An arginine flanks a largely hydrophobic stretch of helices in the target, a fatty acid desaturase from Burkholderiaceae. The binder is a helical minibinder of 63 residues.

Target sequence: GVDPEGNYVPRGQWAGLPRWLKALWVLRKTFLGRLVVGPPMSVGTMLAREFAKVRRGERGTIRMWATHGACVALLLAWVQWTAGMPWWYYLLAVSWPALSVAMIRSLYDHRAAAHPKARIAINEAGFAMRLLYLNNNYHLVHHDLPGVAWFDLPAAYRMRREAYVEKCDGFLIRGGYLELLRRHAWRPTDAPEHPFRHATVAISGSGGRIAVIDGCLQISS

Starting binder: KEKKKKFKSPEEKQKMFIQFHLLQLLAPFIIKKIAKEKGLKNYKIIIFLVLFILNVIFFQSFF

Backbone model:
């Protein structure tokens, strides 16, 4: 299957995409683009996968979505009449921005690499973002120590920092999410097409003259 | 010992959704109660922030 991280278009499928969709995939790899187009693209992809399960007759999936839909309707009604917040304000000012922020943590937490440990980032975020992401900015540490509580991840990282920095093989973001914003506001973090044999190493991401050269995105149609 | 966090069953997703929705239904009541006891006037801003944080935590578990 589908890329579990959702970070790449499978090789061979990129060339067949319409130009506007290619542009969306490139924008999804930028900090500012991801904040805007990330949520609808991720929700759309998720709904497509869930619809396929429903078409296959997966009763657990049907029951789950029926339950979720009922809960969302109840929640929106509740927010409207109990919390003093219009339901559309909740969706546009709470849910959408929250999803955008959640997707920034995953913007550059994985990359394609031959060695498994070099695929997973470490982001040395400041206190506010560490709290918001429950310390999952230390993503390699989280993957390495799945049984460690989120509030213990910083200590686990500090005790073995040099080892983790070596393990991530340069996938270290010392400046936190501000560094990502500064370096990748409109520059994609990597190409959308998967780089390996099922996705060529000679990925251009430039099927519509979209090129990633020296970390600079050059979009032309 | 590889982590396989991407393959949640429909039942696991349902439990997470129910927990998330319950927290969002309960938080305004709890915050209003505490705000009245403490004399806090800005409880609506607090509700907004709590709901926002709950949504971030929930969404990063899925996306």
């Amino acid at each position: 299957g589908v890329d579990p991280e959702g970070n790449y278009v499978p090789r061979g499928q990129w060339a067949g995409l319409p130009r506007w969709l290619k542009a969306l995939w490139v924008l999804r790899k930028t900090f500012l683009g991801r904040l805007v187009v990330g949520p609808p693209m991720s929700v759309g992809t998720m709904l497509a996968r869930e619809f396929a399960k429903v078409r296959r007759g997966e009763r657990g999936t049907i029951r789950m979505w029926a339950t979720h839909g009922a809960c969302v309707a109840l929640l929106l009604a509740w927010v409207q009449w109990t919390a003093g917040m219009p339901w559309w304000y909740y969706l546009l000012a709470v849910s959408w921005p929250a999803l955008s922020v959640a997707m920034i943590r995953s913007l550059y937490d994985h990359r394609a690499a031959a060695h498994p440990k070099a695929r997973i980032a470490i982001n040395e975020a400041g206190f506010a973002m560490r709290l918001l992401y429950l310390n999952n900015n230390y993503h390699l540490v989280h993957h390495d120590l799945p049984g460690v509580a989120w509030f213990d991840l910083p200590a686990a990282y500090r005790m073995r920092r040099e080892a983790y920095v070596e393990k991530c093989d340069g996938f270290l973001i010392r400046g936190g999410y501000l560094e990502l914003l500064r370096r990748h506001a409109w520059r994609p973090t990597d190409a959308p097409e998967h780089p390996f044999r099922h996705a060529t190493v000679a990925i251009s991401g430039s099927g519509g003259r979209i090129a990633v050269i020296d970390g600079c995105l050059q979009i032309s149609s | 010992k590889e982590k396989k966090k991407k393959f949640k069953s429909p039942e696991e997703k349902q439990k997470m959704f129910i927990q998330f929705h319950l927290l969002q239904l309960l938080a305004p009541f709890i915050i209003k109660k505490i705000a009245k006891e403490k004399g806090l006037k800005n409880y609506k801003i607090i509700i907004f922030l709590v709901l926002f944080i709950l949504n971030v935590i929930f969404f990063q578990s899925f996306f």

All structures and binding effects here are computed, not measured, and may be mistaken. Each step makes replacements in the template, the best binder so far, and is judged against it.

## Step 1: Phe29 and Leu51

How would binding shift with Phe29Ser+Leu51Gly? Phe29, in helix 2, grazes the target's Trp78, while Leu51, in helix 3, rests against its Tyr90.

Prediction: It would likely weaken. Ser29 still grazes Trp78, but Gly51 only brushes Tyr90 and Val94. Lost packing and glycine's poor helix propensity may both contribute.

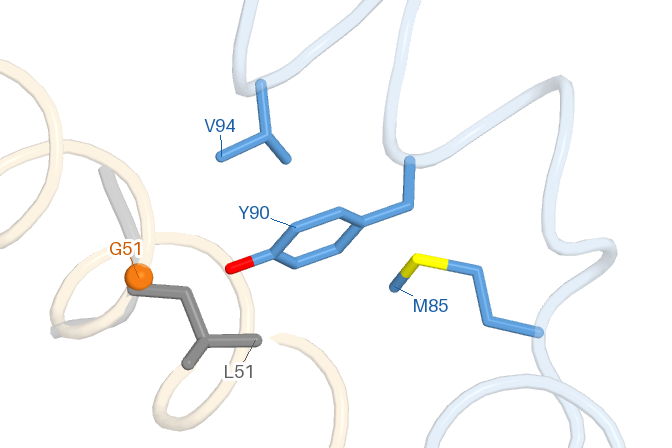
Leu51Gly near the target's Met85, Tyr90 and Val94, with the old side chain gray, the new orange and target residues blue. Dashes in these pictures mark polar contacts in a single prediction; the description keeps to bonds found in a majority of the models.

## Step 2: Lys1 and Gln60

What happens when the binder carries Lys1Gln+Gln60Glu? Lys1 has no lasting contact. Gln60, in helix 3, hydrogen-bonds to the target's Arg105 and Leu132 backbone and touches Tyr133.

Prediction: Binding probably improves, and this becomes the template. Glu60 gives up Leu132 and Tyr133 but forms a salt bridge with Arg105, while Gln1 skims the target's Pro146. The charge pairing is the likelier cause, though neither replacement is tested alone.

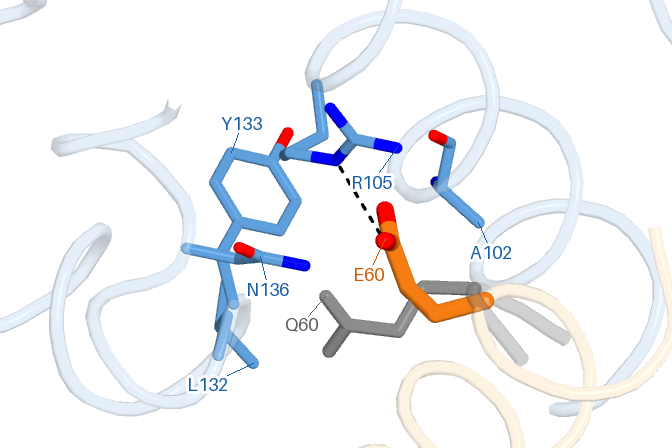
Gln60Glu with the target's Arg105, Leu132 and Tyr133.

## Step 3: Gln14 and Ile47

Does Gln14Glu+Ile47Trp improve on the template? Gln14, in helix 2, hydrogen-bonds to the target's Thr67; Ile47, in helix 3, grazes its Met85.

Prediction: No, binding declines. Glu14 keeps its bond and adds a salt bridge to the target's Arg63, and Trp47 meets Trp78, Ala83 and Met85. However, the binder's Gln24, Leu25 and Pro28 lose contacts, suggesting that the bulky indole displaces helix 2.

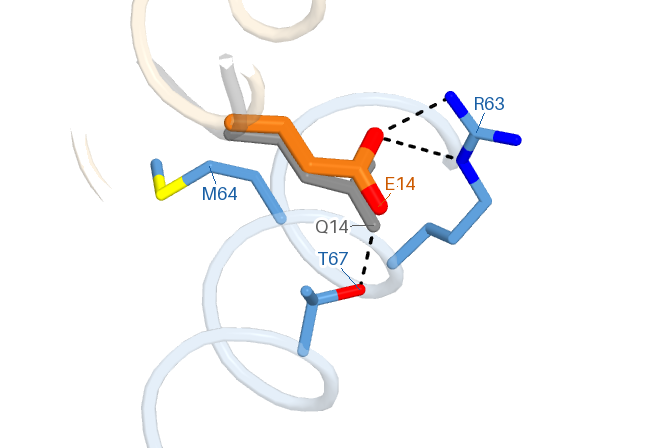
Gln14Glu with the target's Arg63, Met64 and Thr67.

## Step 4: Glu2

Is Glu2Pro better, worse or equivalent? Glu2, at the start of helix 1, has no steady target contact.

Prediction: Equivalent, so the template stays. Pro2 is likewise unengaged, and a helix's first turn generally tolerates proline.

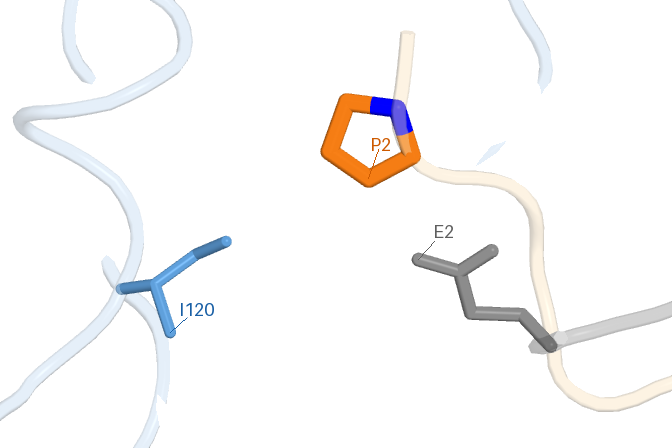
Glu2Pro near the target's Ile120, with the old binder overlaid on the new pose.

## Step 5: Glu2 and Phe20

How would binding respond to Glu2Arg+Phe20Tyr? Glu2 has no regular partner, and Phe20, in helix 2, lightly touches the target's Tyr90.

Prediction: It would likely weaken. Arg2 brushes the target's Val2, His110 and His143, and Tyr20 still skims Tyr90. The binder's Gln24 and Pro28 lose packing, but the contacts do not reveal which replacement is responsible.

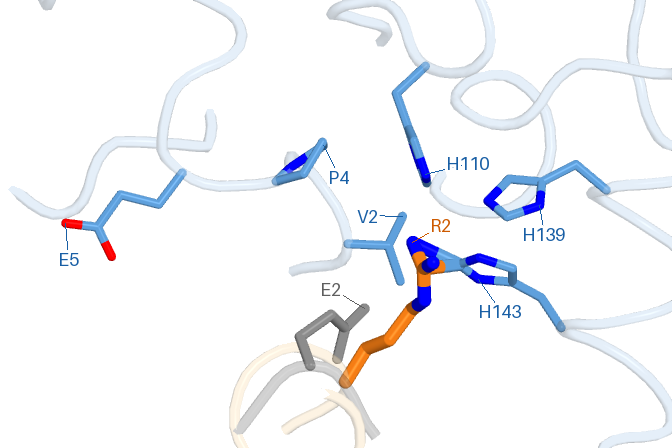
Glu2Arg with the target's Val2, His110 and His143.

## Step 6: Ile53

What follows from Ile53Arg? Ile53, in helix 3, just reaches the target's Leu132.

Prediction: Binding probably deteriorates sharply. Arg53 hydrogen-bonds to the backbone of the target's Leu131 and Leu132, while the binder's Val56 loses contact with Val101. The new bonds may not repay the cost of placing a charge among leucines.

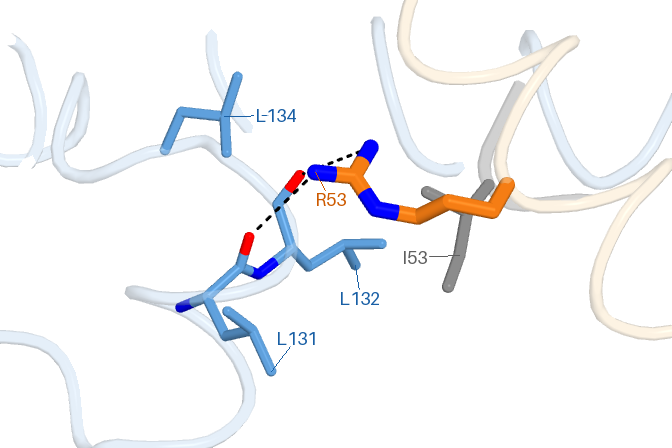
Ile53Arg with the target's Leu131, Leu132 and Leu134.

## Step 7: Lys6 and Asn55

Does Lys6Arg+Asn55Asp bind better? Lys6, in helix 1, grazes the target's Arg49. Asn55, in helix 3, hydrogen-bonds to its Tyr90 and Ser95 and nestles against Ser95 and Ala98.

Prediction: No, binding declines. Arg6 makes no lasting contact, and Asp55 keeps the hydrogen bonds but loses the packing. Burying a carboxylate without a positive partner is a plausible cost.

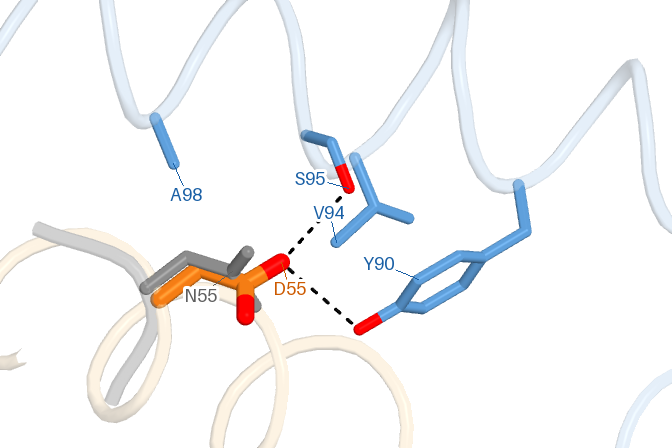
Asn55Asp with the target's Tyr90, Ser95 and Ala98.

## Step 8: Val56

Is Val56Ala better, worse or equivalent? Val56, in helix 3, sits among the target's Ala98, Val101, Ala102 and Leu132.

Prediction: Worse. Ala56 retains only Leu132, so valine's branched side chain appears to fill a hydrophobic hollow that a methyl group cannot.

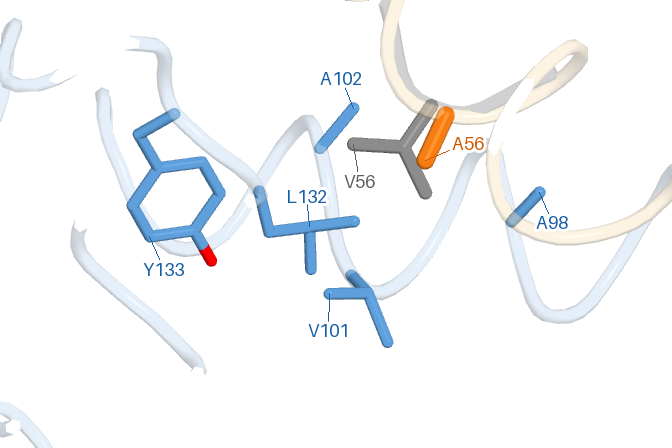
Val56Ala with the target's Ala98, Val101, Ala102 and Leu132.

## Step 9: Phe17

How would binding shift with Phe17Leu? Phe17, in helix 2, lies against the target's Met64, Trp65 and His68.

Prediction: It would likely weaken. Leu17 keeps Met64 and His68 but misses Trp65. A flat ring probably suits these aromatic neighbours better than a shorter aliphatic chain.

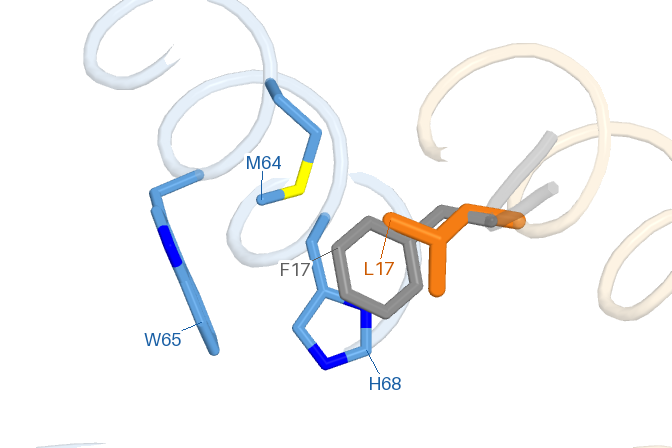
Phe17Leu with the target's Met64, Trp65 and His68.

## Step 10: Phe20 and Phe63

What happens with Phe20Leu+Phe63Leu? Phe20 skims the target's Tyr90, while the terminal Phe63 contacts its Ser42, Met46 and Leu99.

Prediction: Binding probably deteriorates greatly. Leu20 has no steady contact, Leu63 moves to the target's Ala102 and Met103, and the binder's Lys13 loses its salt bridge to Glu50. The terminal ring may be an anchor, although the loss of Phe20 could also matter.

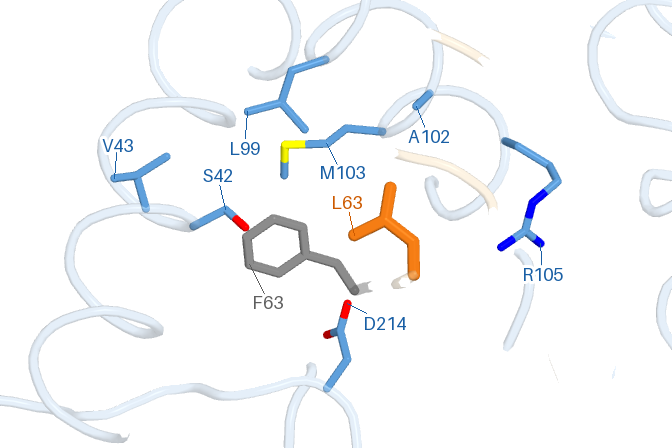
Phe63Leu with the target's Ser42, Leu99, Ala102 and Met103.

## Step 11: Pro10 and Glu60

Does Pro10Ser+Glu60Leu improve binding? Pro10, early in helix 2, rests on the target's Gly60 and Thr61, and Glu60 pairs with its Arg105.

Prediction: No, binding declines steeply. Ser10 only brushes the surface. Leu60 touches Ala102, Arg105 and Tyr133 but cannot form a salt bridge. This fits a preference for an acid here, though Ser10 may share the blame.

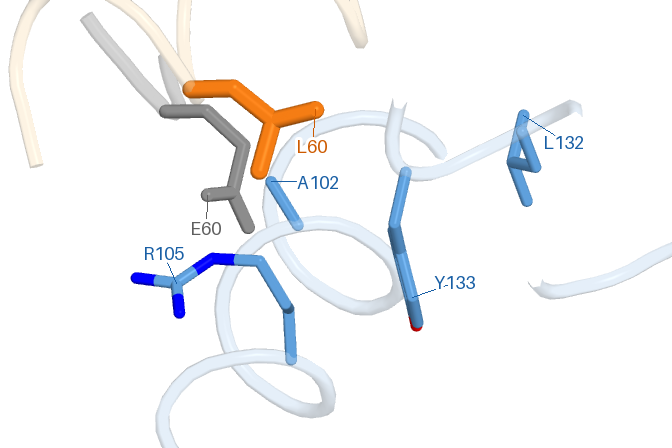
Glu60Leu with the target's Ala102, Arg105 and Tyr133.

## Step 12: Lys32

Is Lys32Pro better, worse or equivalent? Lys32, in helix 2, makes glancing contact with the target's Thr82.

Prediction: Worse. Pro32 loses that contact and, lacking a backbone NH, probably disturbs the helix.

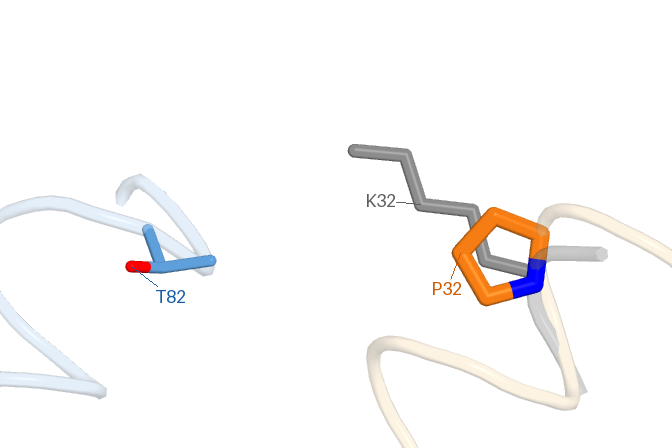
Lys32Pro near the target's Thr82.

## Step 13: Pro28

How would binding shift with Pro28Ile? Pro28, within helix 2, leans on the target's Ala83.

Prediction: It would probably strengthen, and this becomes the template. Ile28 reaches Trp78, Val79 and Thr82 as well as Ala83, and the binder's Lys32, Ile47 and Phe48 gain packing. Isoleucine likely fills this nonpolar patch better and may also regularize the helix.

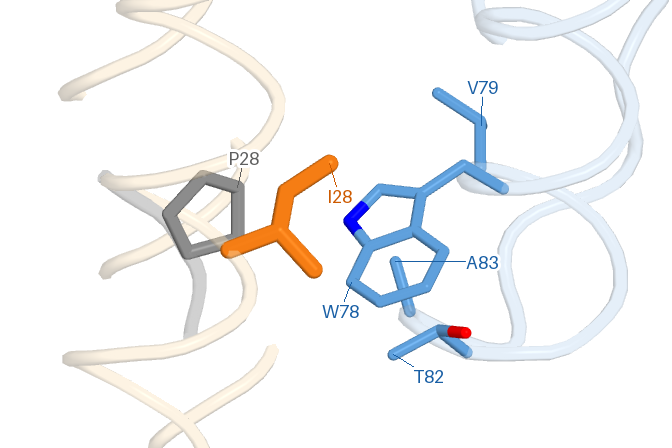
Pro28Ile with the target's Trp78, Val79, Thr82 and Ala83.

## Step 14: Gln24

What happens when the binder carries Gln24Tyr? Gln24, in helix 2, touches the target's Leu75 and hydrogen-bonds to its Tyr90.

Prediction: Binding probably deteriorates. Tyr24 keeps Leu75 but loses the bond, and the binder's His21 trades its hydrogen bond to His68 for one to the Cys71 backbone. The ring seems too bulky to preserve the original polar contacts.

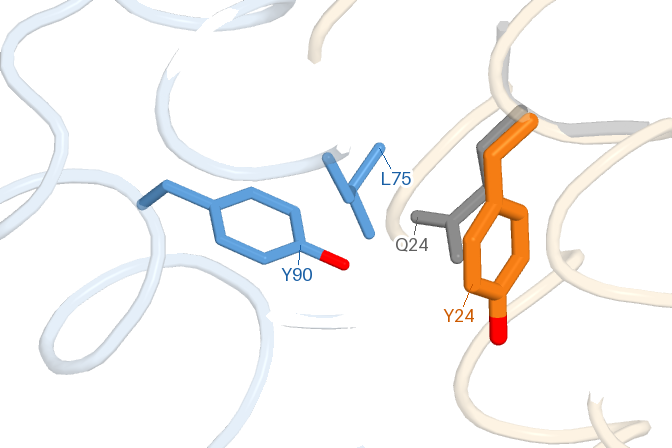
Gln24Tyr with the target's Leu75 and Tyr90.

## Step 15: His21 and Asn55

Does His21Leu+Asn55Val bind better? His21, in helix 2, hydrogen-bonds to the target's His68 and touches Cys71 and Val72. Asn55 bonds to the target's Tyr90 and Ser95.

Prediction: No, binding declines markedly. Leu21 meets Cys71 and Leu75, and Val55 meets Ala98, but neither side chain can hydrogen-bond. Leaving the target's polar groups unpaired probably explains the drop, though the two effects cannot be separated.

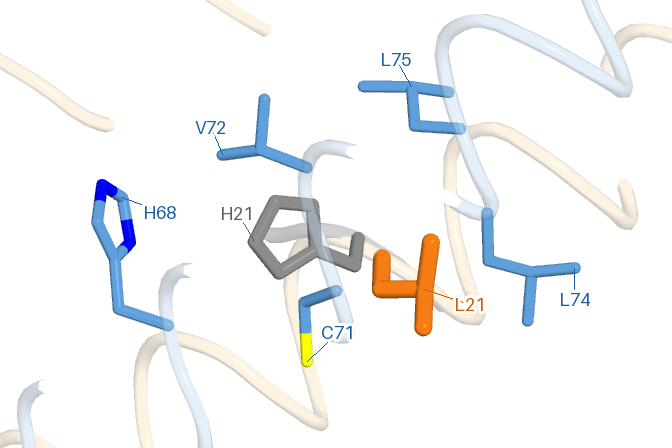
His21Leu with the target's His68, Cys71, Val72 and Leu75.

## What the predictions favor

The best design carries Lys1Gln+Pro28Ile+Gln60Glu. It is predicted to bind far better than the start, with a confidently modelled interface.

Final binder: QEKKKKFKSPEEKQKMFIQFHLLQLLAIFIIKKIAKEKGLKNYKIIIFLVLFILNVIFFESFF

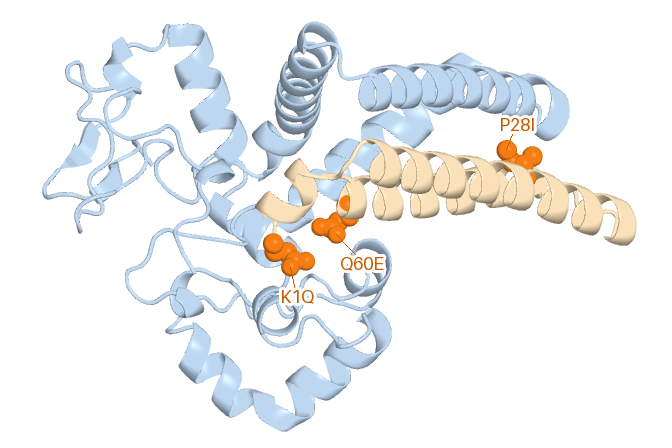
The final complex, with the target pale blue, the binder pale orange and the changed side chains as orange spheres.

Binder helices 2 and 3 carry most of the interface. The predictions favor hydrophobic side chains that fit closely: an aromatic ring at 17 against the target's Trp65, isoleucine at 28 beside Trp78 and Val79, and valine at 56 near Val101. Paired replacements suggest keeping Leu51 and Phe63 too.

Among these, the target's polar groups appear to want matching partners. The binder's Gln24 serves Tyr90 and, on evidence from paired replacements, His21 serves His68, neutral Asn55 serves Tyr90 and Ser95, and Glu60 serves Arg105.

The predictions discourage arginine at 53, proline at 32, tyrosine at 24 and smaller side chains at 17 or 56. Less certainly, they also discourage tryptophan at 47 and an acid at 55. Added contacts appear to help only when their chemistry suits the site and the neighbouring interactions largely survive.